The target is bis(5'-nucleosyl)-tetraphosphatase (symmetrical) from Bacillaceae.

Target sequence: MKIEEALEESKKVLNSKRFEHVERVTDTAFDLAERFQGNQQQVGLAAALHDYAKDMELSILKDWIIAHHDISKDLLAYHHELWHGPVGAKMAEKLFLIKDDTIQNAIYWHTTGRKGMTKTEKIVFLADYIEPGRDFPAVYQAREIAKEGLNQACHYALTNSIHFLMSRQQPIYPATFQAYNDFTKRLLK

Starting binder, a 63-residue minibinder: VLSLDLSDEEIEDVLEAAEKFKKKKKKKKKKSGSDDEIQDVIVSAYYNGFSDDGLILLEYLLQ

Predicted complex (target, then binder):
Amino acid sequence: MKIEEALEESKKVLNSKRFEHVERVTDTAFDLAERFQGNQQQVGLAAALHDYAKDMELSILKDWIIAHHDISKDLLAYHHELWHGPVGAKMAEKLFLIKDDTIQNAIYWHTTGRKGMTKTEKIVFLADYIEPGRDFPAVYQAREIAKEGLNQACHYALTNSIHFLMSRQQPIYPATFQAYNDFTKRLLK
Amino acid sequence: VLSLDLSDEEIEDVLEAAEKFKKKKKKKKKKSGSDDEIQDVIVSAYYNGFSDDGLILLEYLLQ
């Protein structure tokens, strides 16, 4: 599948503001891949499809989580904004025959992170956080860190997400803590 | 007095989110949202890239 074709498929299912976000994330992912020597084809496809399921009815997302054994069922106990990544990854496999595990994982984990993210996964995760449509102080700091440190920027983004959820007394998906711990251990070495 | 630093586009996004929530509550014939429902909307807005000032304004409008 060509990246331009993946963008056209996302455009068909997303509202215009969400699609513009997807375009900005895709461009940001290309810039990060050049900076950090990532795989352009992998980051481009994953970024183009990362929000494919974003505008779908919550009942549809829930049905996909229940119907597919390789989607973690514990997602149902957490905020519904965490559902579109896993469902979108499965849709990319079923609808567009995306078989590359790296691309699938970059879609699946793009909101929460996970322990042991590949470079492609880190780039898509970070691109979603720092794309130029984001306009607030934490994002400006993340962009500065991202000039030189991919792991450091991902760690900073995870730290802010955890702080926000704790400040609202909201549950935090276990993979997000595992991602934070993984980056913290890497940075202590 | 603190002022919110929001662009016109951010303000429109906040107002749209608040109106959607109020319309949903009116359809369910509820007088106001519970705190849990308000937190759900605030967390959704965070994941959708609302700034801290946007979240402050949104929470005020959802009361």

All structures and effects on binding here are a model's predictions, presumably reasonable but never measured.

The first variant was D40→E/S44→N/G49→S. On the binder's second helix, D40 hydrogen-bonded to the target's H79 and H80, and S44 to its H79; G49, in the following loop, grazed the target's R134 and F136. The set was predicted to be very harmful. The model could no longer place the binder reliably, perhaps because all three side chains grew where space was limited.

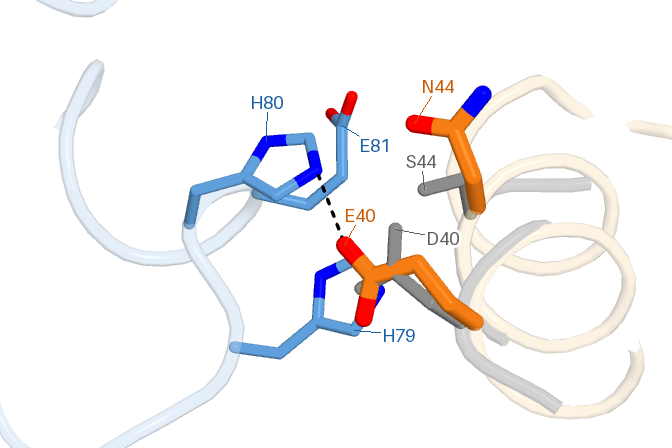
D40→E and S44→N near target H79, H80 and E81, with old side chains gray, new ones orange and target residues blue. Each close-up shows one of several predicted models, with close polar atoms joined by dashes; the discussion ignores those that don't recur across predictions.

Next came K25→L/Q39→E/G54→Q. The binder's Q39 hydrogen-bonded to the target's R168, while K25 and G54, in the first and third helices, had no lasting contact. This was predicted to be helpful, and it became the best design so far. E39 lay against R168 and formed a salt bridge. That charge pairing is the likeliest explanation, though L25 and Q54, still without target contacts, may have steadied their helices.

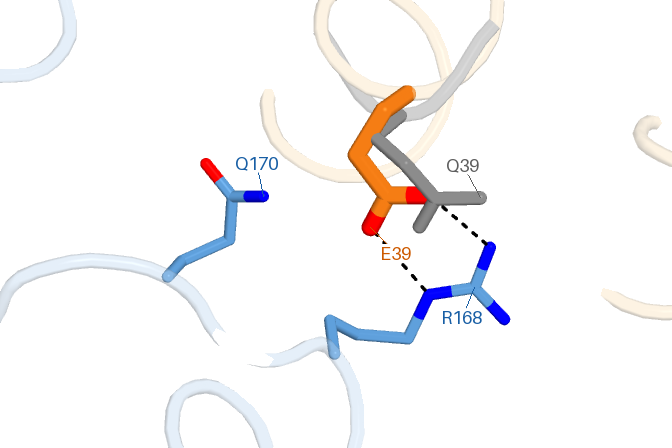
Q39→E beside target R168 and Q170.

On that background came E10→Q/Y46→W/D52→P. In the binder, E10 sat near the like-charged target D135, Y46 hydrogen-bonded to target S161 and rested on S161 and F164, and D52 had no regular partner. The prediction was that these were helpful, so they too were carried forward. Q10 hydrogen-bonded to the backbone of D135, W46 gave up the hydrogen bonding but also reached target L165, and P52, at the start of the third helix, leaned on target F136. Less repulsion and more nonpolar contact probably outweighed the losses, which included binder N48's backbone bond to target R134.

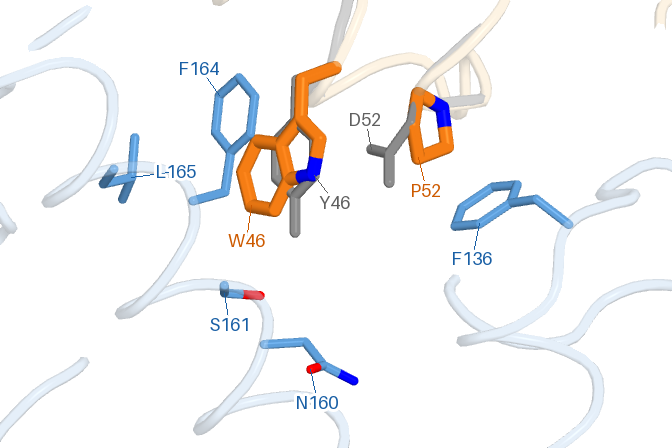
Y46→W and D52→P with target F136, S161, F164 and L165.

In D5→N/E16→D/K20→A, only the binder's E16 had a partner, forming a salt bridge with target K17. The substitutions were predicted to be harmless but no improvement, and were not kept. D16 preserved the bridge and the other two stayed off the target, so either acid seemed to serve.

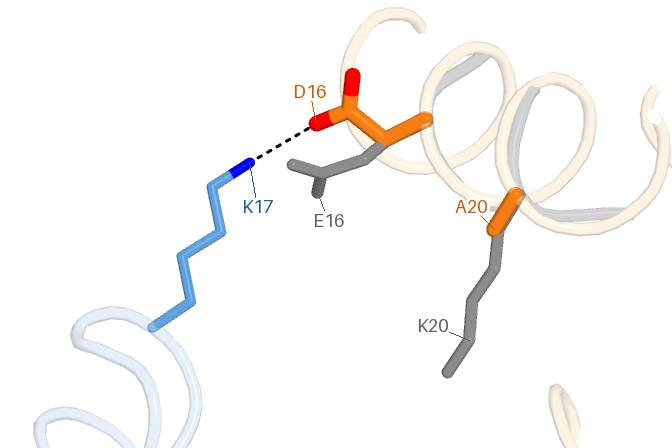
E16→D and K20→A near target K17.

D40→Q/F50→V/S51→D changed the binder's partner for target H79 and H80, plus two loop residues: F50 brushed target F136 and S51 rested against it. The predicted effect was strongly harmful. Q40 still hydrogen-bonded to H79, but lost H80 and the close fit against H79. V50 remained peripheral, and D51 only skimmed F136 and target D135. A short acid may fit the histidines best, while an acid near D135 may be unwelcome.

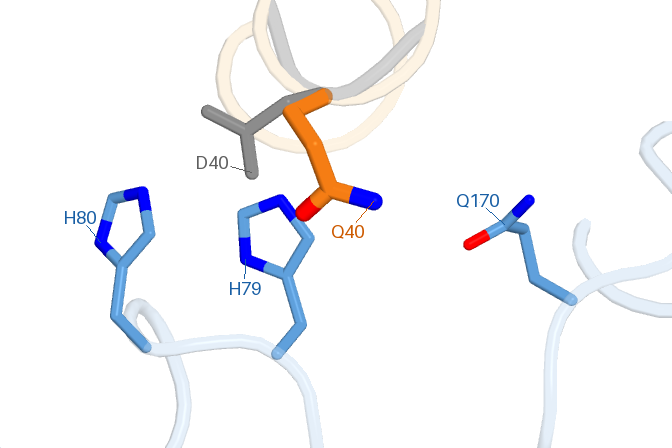
D40→Q with target H79, H80 and Q170.

The variant E39→V/Y47→M/F50→Q replaced the binder's bridge to target R168, a tyrosine nestled among target H79, E81, L82, T111 and L165, and the peripheral F50. It was predicted to be harmful. V39 touched target Q170 instead of R168, M47 retained only E81 and L82, and Q50 stayed marginal. The lost charge pair may have mattered, and a slender methionine probably could not fill the space of a ring.

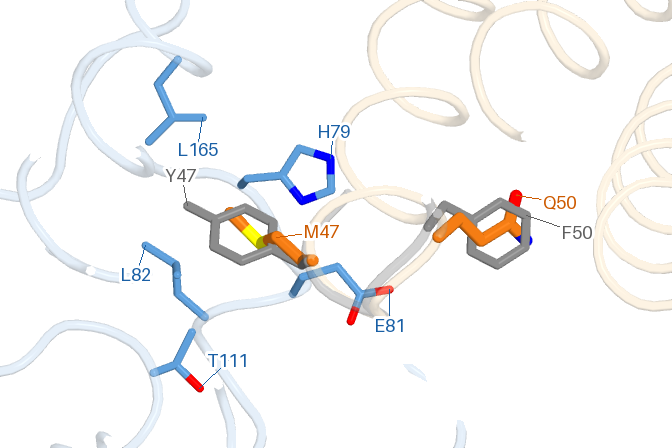
Y47→M and F50→Q, shown with target H79, E81, L82, T111 and L165.

Then came N48→E/G49→M/E59→I. The binder's N48 hydrogen-bonded to target R18, K54 and E81, G49 lay near target R134, and E59 bridged to target R168. Together they were predicted to be severely harmful, and no dependable binding arrangement emerged. An amide can both donate and accept hydrogen bonds, which suits N48's oppositely charged partners, whereas glutamate could repel E81. The bulk at 49 and the lost acid at 59 were also suspects.

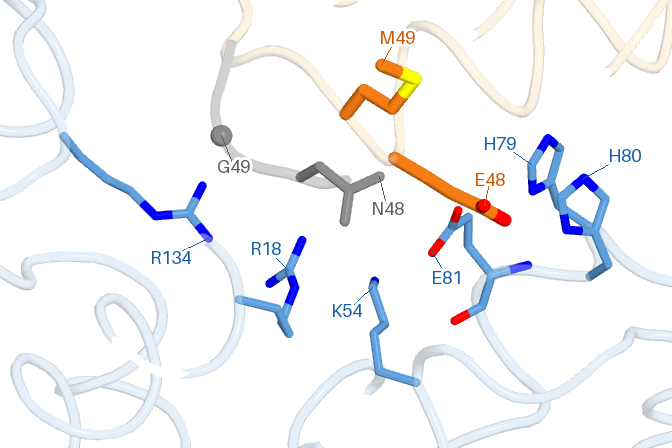
N48→E and G49→M laid onto the earlier design's pose, near target R18, K54, E81 and R134.

Q10→E/W46→P/P52→F altered the binder's contacts with the target's D135 backbone, its S161, F164 and L165 patch, and its F136, respectively. The model judged this very harmful and could not settle on a complex. Proline at 46 would remove a large surface and probably disrupt the second helix, while E10 restored a negative charge that had earlier sat near D135.

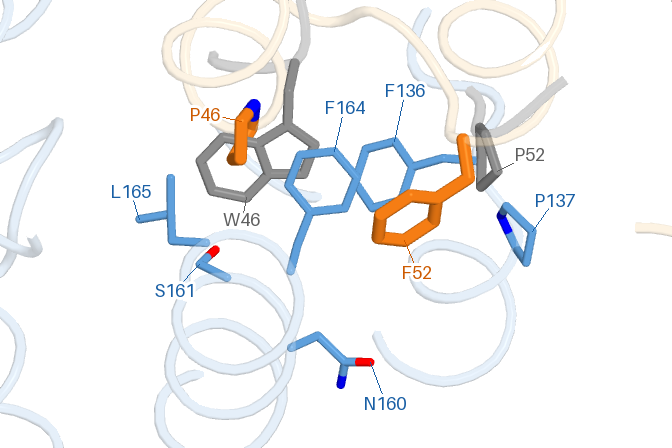
W46→P and P52→F with target F136, S161, F164 and L165.

In Q10→H/E39→Q/G49→P, the outgoing binder residues were the hydrogen-bond partner of target D135, the acid facing target R168, and the loop glycine near target R134. A strongly harmful effect was predicted. H10 hardly reached D135, and Q39 touched R168 without a salt bridge. P49 gained contact and a backbone hydrogen bond with R134, but binder D40 and Y47 no longer sat snugly against target H79. A stiffer loop may have shifted the adjoining helix.

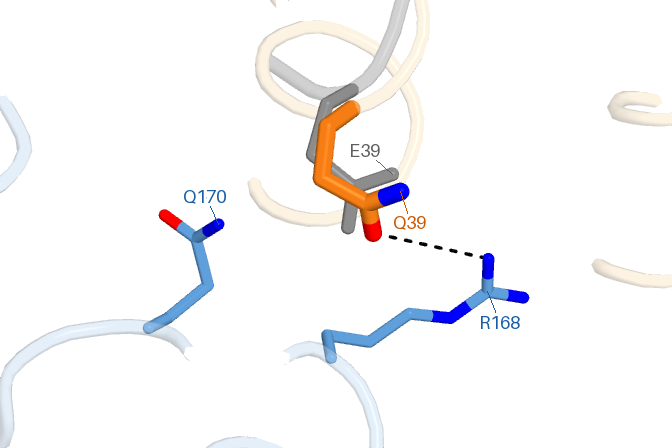
E39→Q near target R168 and Q170.

Q10→P/E39→Q/V43→A again changed the binder's partners for target D135 and R168, along with V43, which lay against target H79 and Q170. This combination was predicted to be harmful. P10 lost touch with the target, Q39 offered R168 a hydrogen bond in place of the salt bridge, and A43 reached only Q170. Alanine was probably too small to span the gap to H79, though each change gave something up.

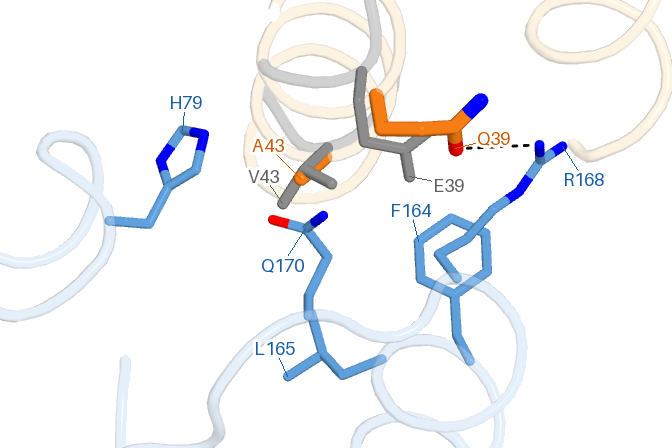
V43→A and E39→Q with target H79, R168 and Q170.

E39→Y/W46→F/P52→F put aromatic rings in place of the binder residues facing target R168, F164 with its neighbors, and F136. The result was predicted to be highly harmful. Y39 lay on R168 without pairing with its charge, F46 missed target L165, and F52 found no consistent partner. Binder Y47 also lost target H79 and L165, and D40 loosened against H79. Aromatic character alone apparently could not replace the tryptophan's reach or the proline's fit.

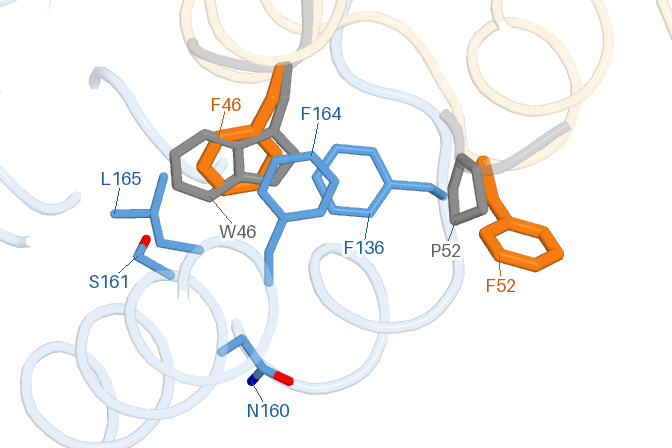
W46→F and P52→F near target F136, S161, F164 and L165.

With Y47→F/G49→D/S51→M, the changes fell on the binder's tyrosine beside target L82 and T111, and on loop residues near target R134 and F136. The model rated them harmful. Yet F47 kept the tyrosine's contacts, M51 still met F136, and D49 gained salt bridges to target R18 and R134. The contacts explain this only partly: D49 also approached the like-charged target E131, binder E16 lost its bridge to target K17, and D40 loosened against target H79.

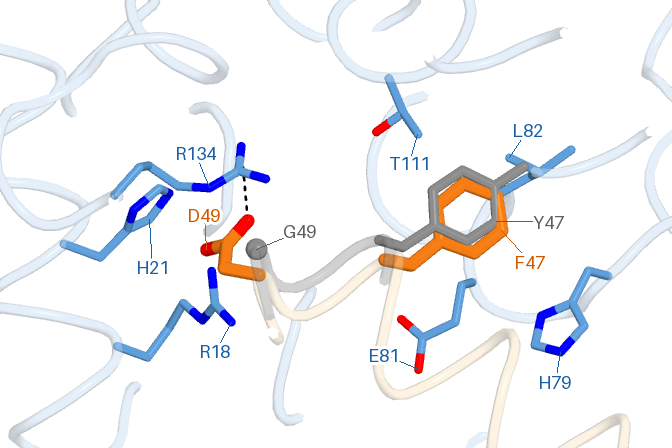
Y47→F and G49→D with target R18, L82, T111 and R134.

E39→K/N48→S/S51→H replaced the binder's acid at target R168, its link to target R18, K54 and E81, and its serine against target F136. These were predicted to be harmful. K39, now the same charge as R168, scarcely touched it, and S48 seemed too short to maintain the hydrogen bonds. H51 kept F136 and bonded to the backbone of target D135, but binder Y47 lost target H79.

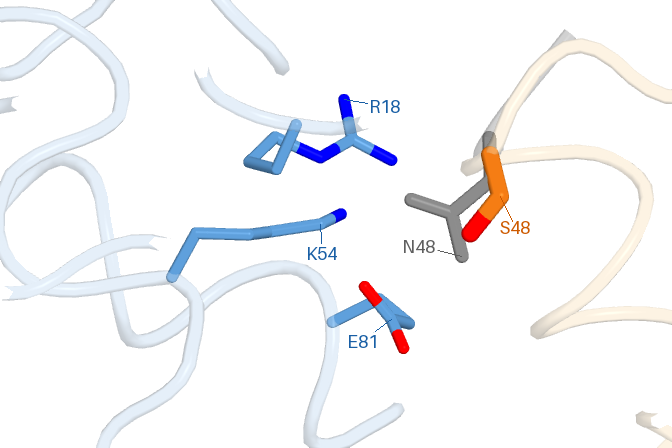
N48→S beside target R18, K54 and E81.

W46→M/N48→Y/G49→E changed the binder's tryptophan on target S161, F164 and L165, the same polar link, and the glycine near target R134. The predicted outcome was very harmful. M46 lost S161, and Y48 pressed against its target neighbors without hydrogen bonding. E49 bridged to target R18 but approached the acidic target D128. Although binder Y47 gained a backbone bond to target K54, both it and D40 lost contacts with target H79, suggesting that the added bulk displaced the helix.

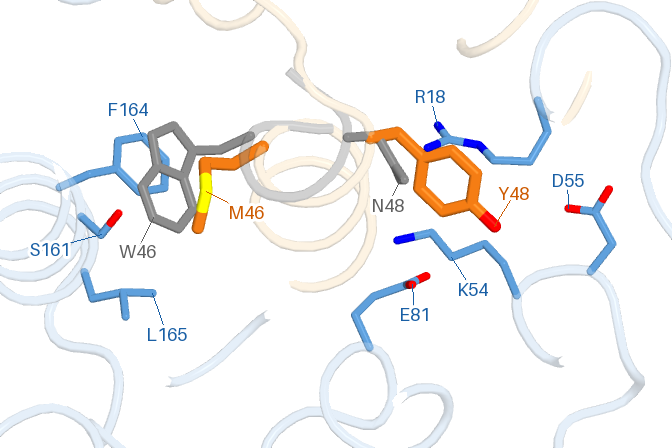
N48→Y and W46→M with target R18, K54, E81, S161, F164 and L165.

Before I42→W/S44→D/G49→W, the binder's I42 only skirted target F164 and R168, S44 now hydrogen-bonded to target E81, and G49 lay beside target R134. The substitutions were predicted to be strongly harmful, leaving the binder's placement uncertain. D44 would face another acid, and the tryptophans may have lacked room.

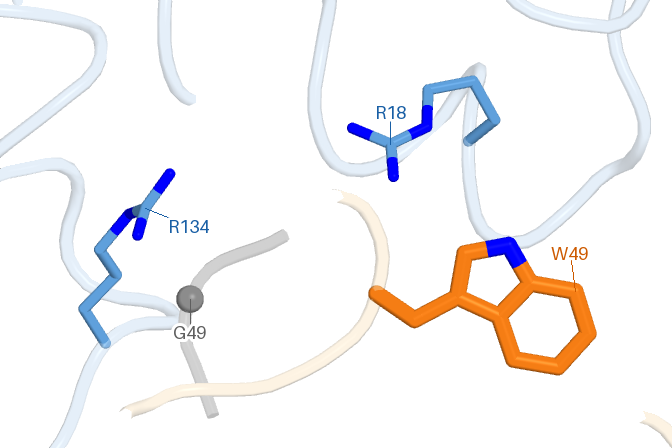
G49→W laid onto the earlier design's pose, near target R18 and R134.

In S51→T/P52→L/E59→R, the binder's S51 and P52 both rested on target F136, and E59 paired with target R168. Here the model predicted a very harmful effect. T51 stayed on F136, but L52 moved to target F164, and R59 brought a positive charge next to R168. Repulsion and the loss of proline's fit were both plausible causes.

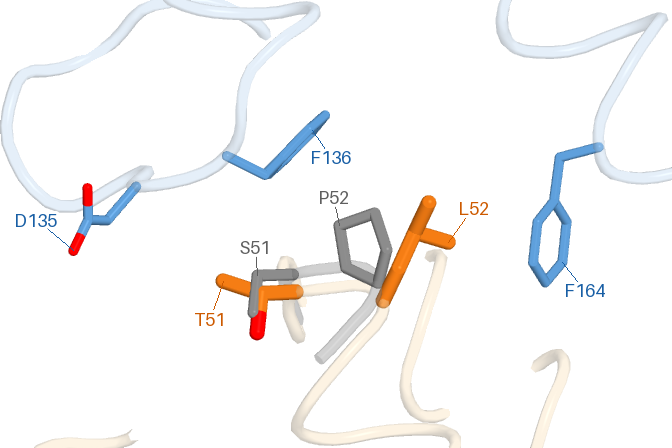
S51→T and P52→L with target D135, F136 and F164.

Q10→T/S44→R/W46→V replaced the binder's hydrogen-bond partners for target D135 and E81, and its tryptophan over target F164. It was predicted to be severely harmful. T10 touched D135 without bonding, R44 formed a salt bridge with E81, and V46 reached only target L165. Small gains appeared elsewhere, including a bond from binder E39 to target Q170, but D40's hold on target H79 weakened. The new bridge probably could not offset the smaller nonpolar surface and the rearranged contacts.

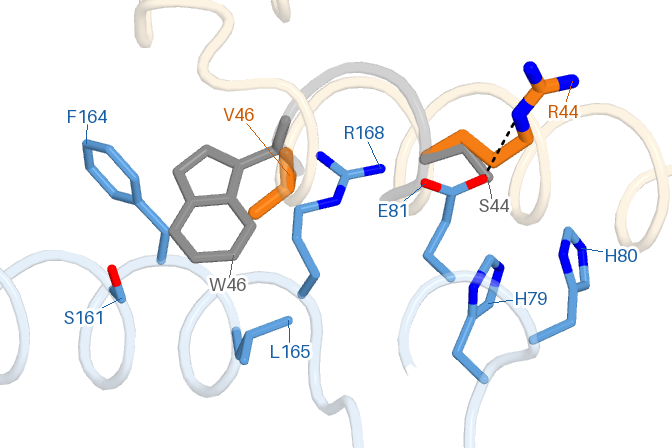
W46→V and S44→R with target H79, E81, S161, F164 and L165.

The best design overall came from the third variant and was predicted to bind better than the start, with a confidently modelled interface. It carried E10→Q/K25→L/Q39→E/Y46→W/D52→P/G54→Q.

Final binder: VLSLDLSDEQIEDVLEAAEKFKKKLKKKKKKSGSDDEIEDVIVSAWYNGFSPDQLILLEYLLQ

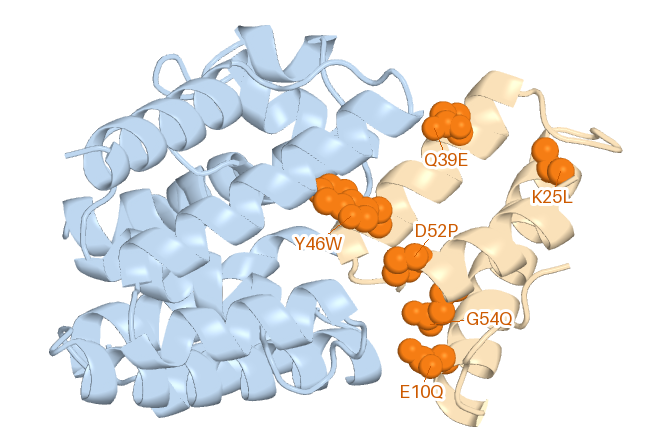
The final complex, with the target pale blue, the binder pale orange and side chains that differ from the start as orange spheres.

Because substitutions always came in groups, each position's preference remains an inference. The predictions favor a binder whose second helix carries most of the interface. That means tryptophan at 46 across target S161, F164 and L165, and an aromatic ring at 47, with tyrosine retained, against target H79, E81, L82 and T111. They also favor aspartate at 40 for target H79 and H80, valine at 43 against H79 and Q170, serine at 44 for target E81, and asparagine at 48 between target R18, K54 and E81.

Around that core, the model preferred acids at binder 39 and 59 for target R168, acids at 13 and 16 for target K17, and neutral glutamine at 10 beside target D135. Binder S51 and P52 covered target F136, and L55 covered target F164. The predictions argue against positive charges facing R168, acids near D135 or E81, smaller residues at 46, and replacing the binder's G49. New salt bridges did not rescue variants that also loosened the fit around target H79.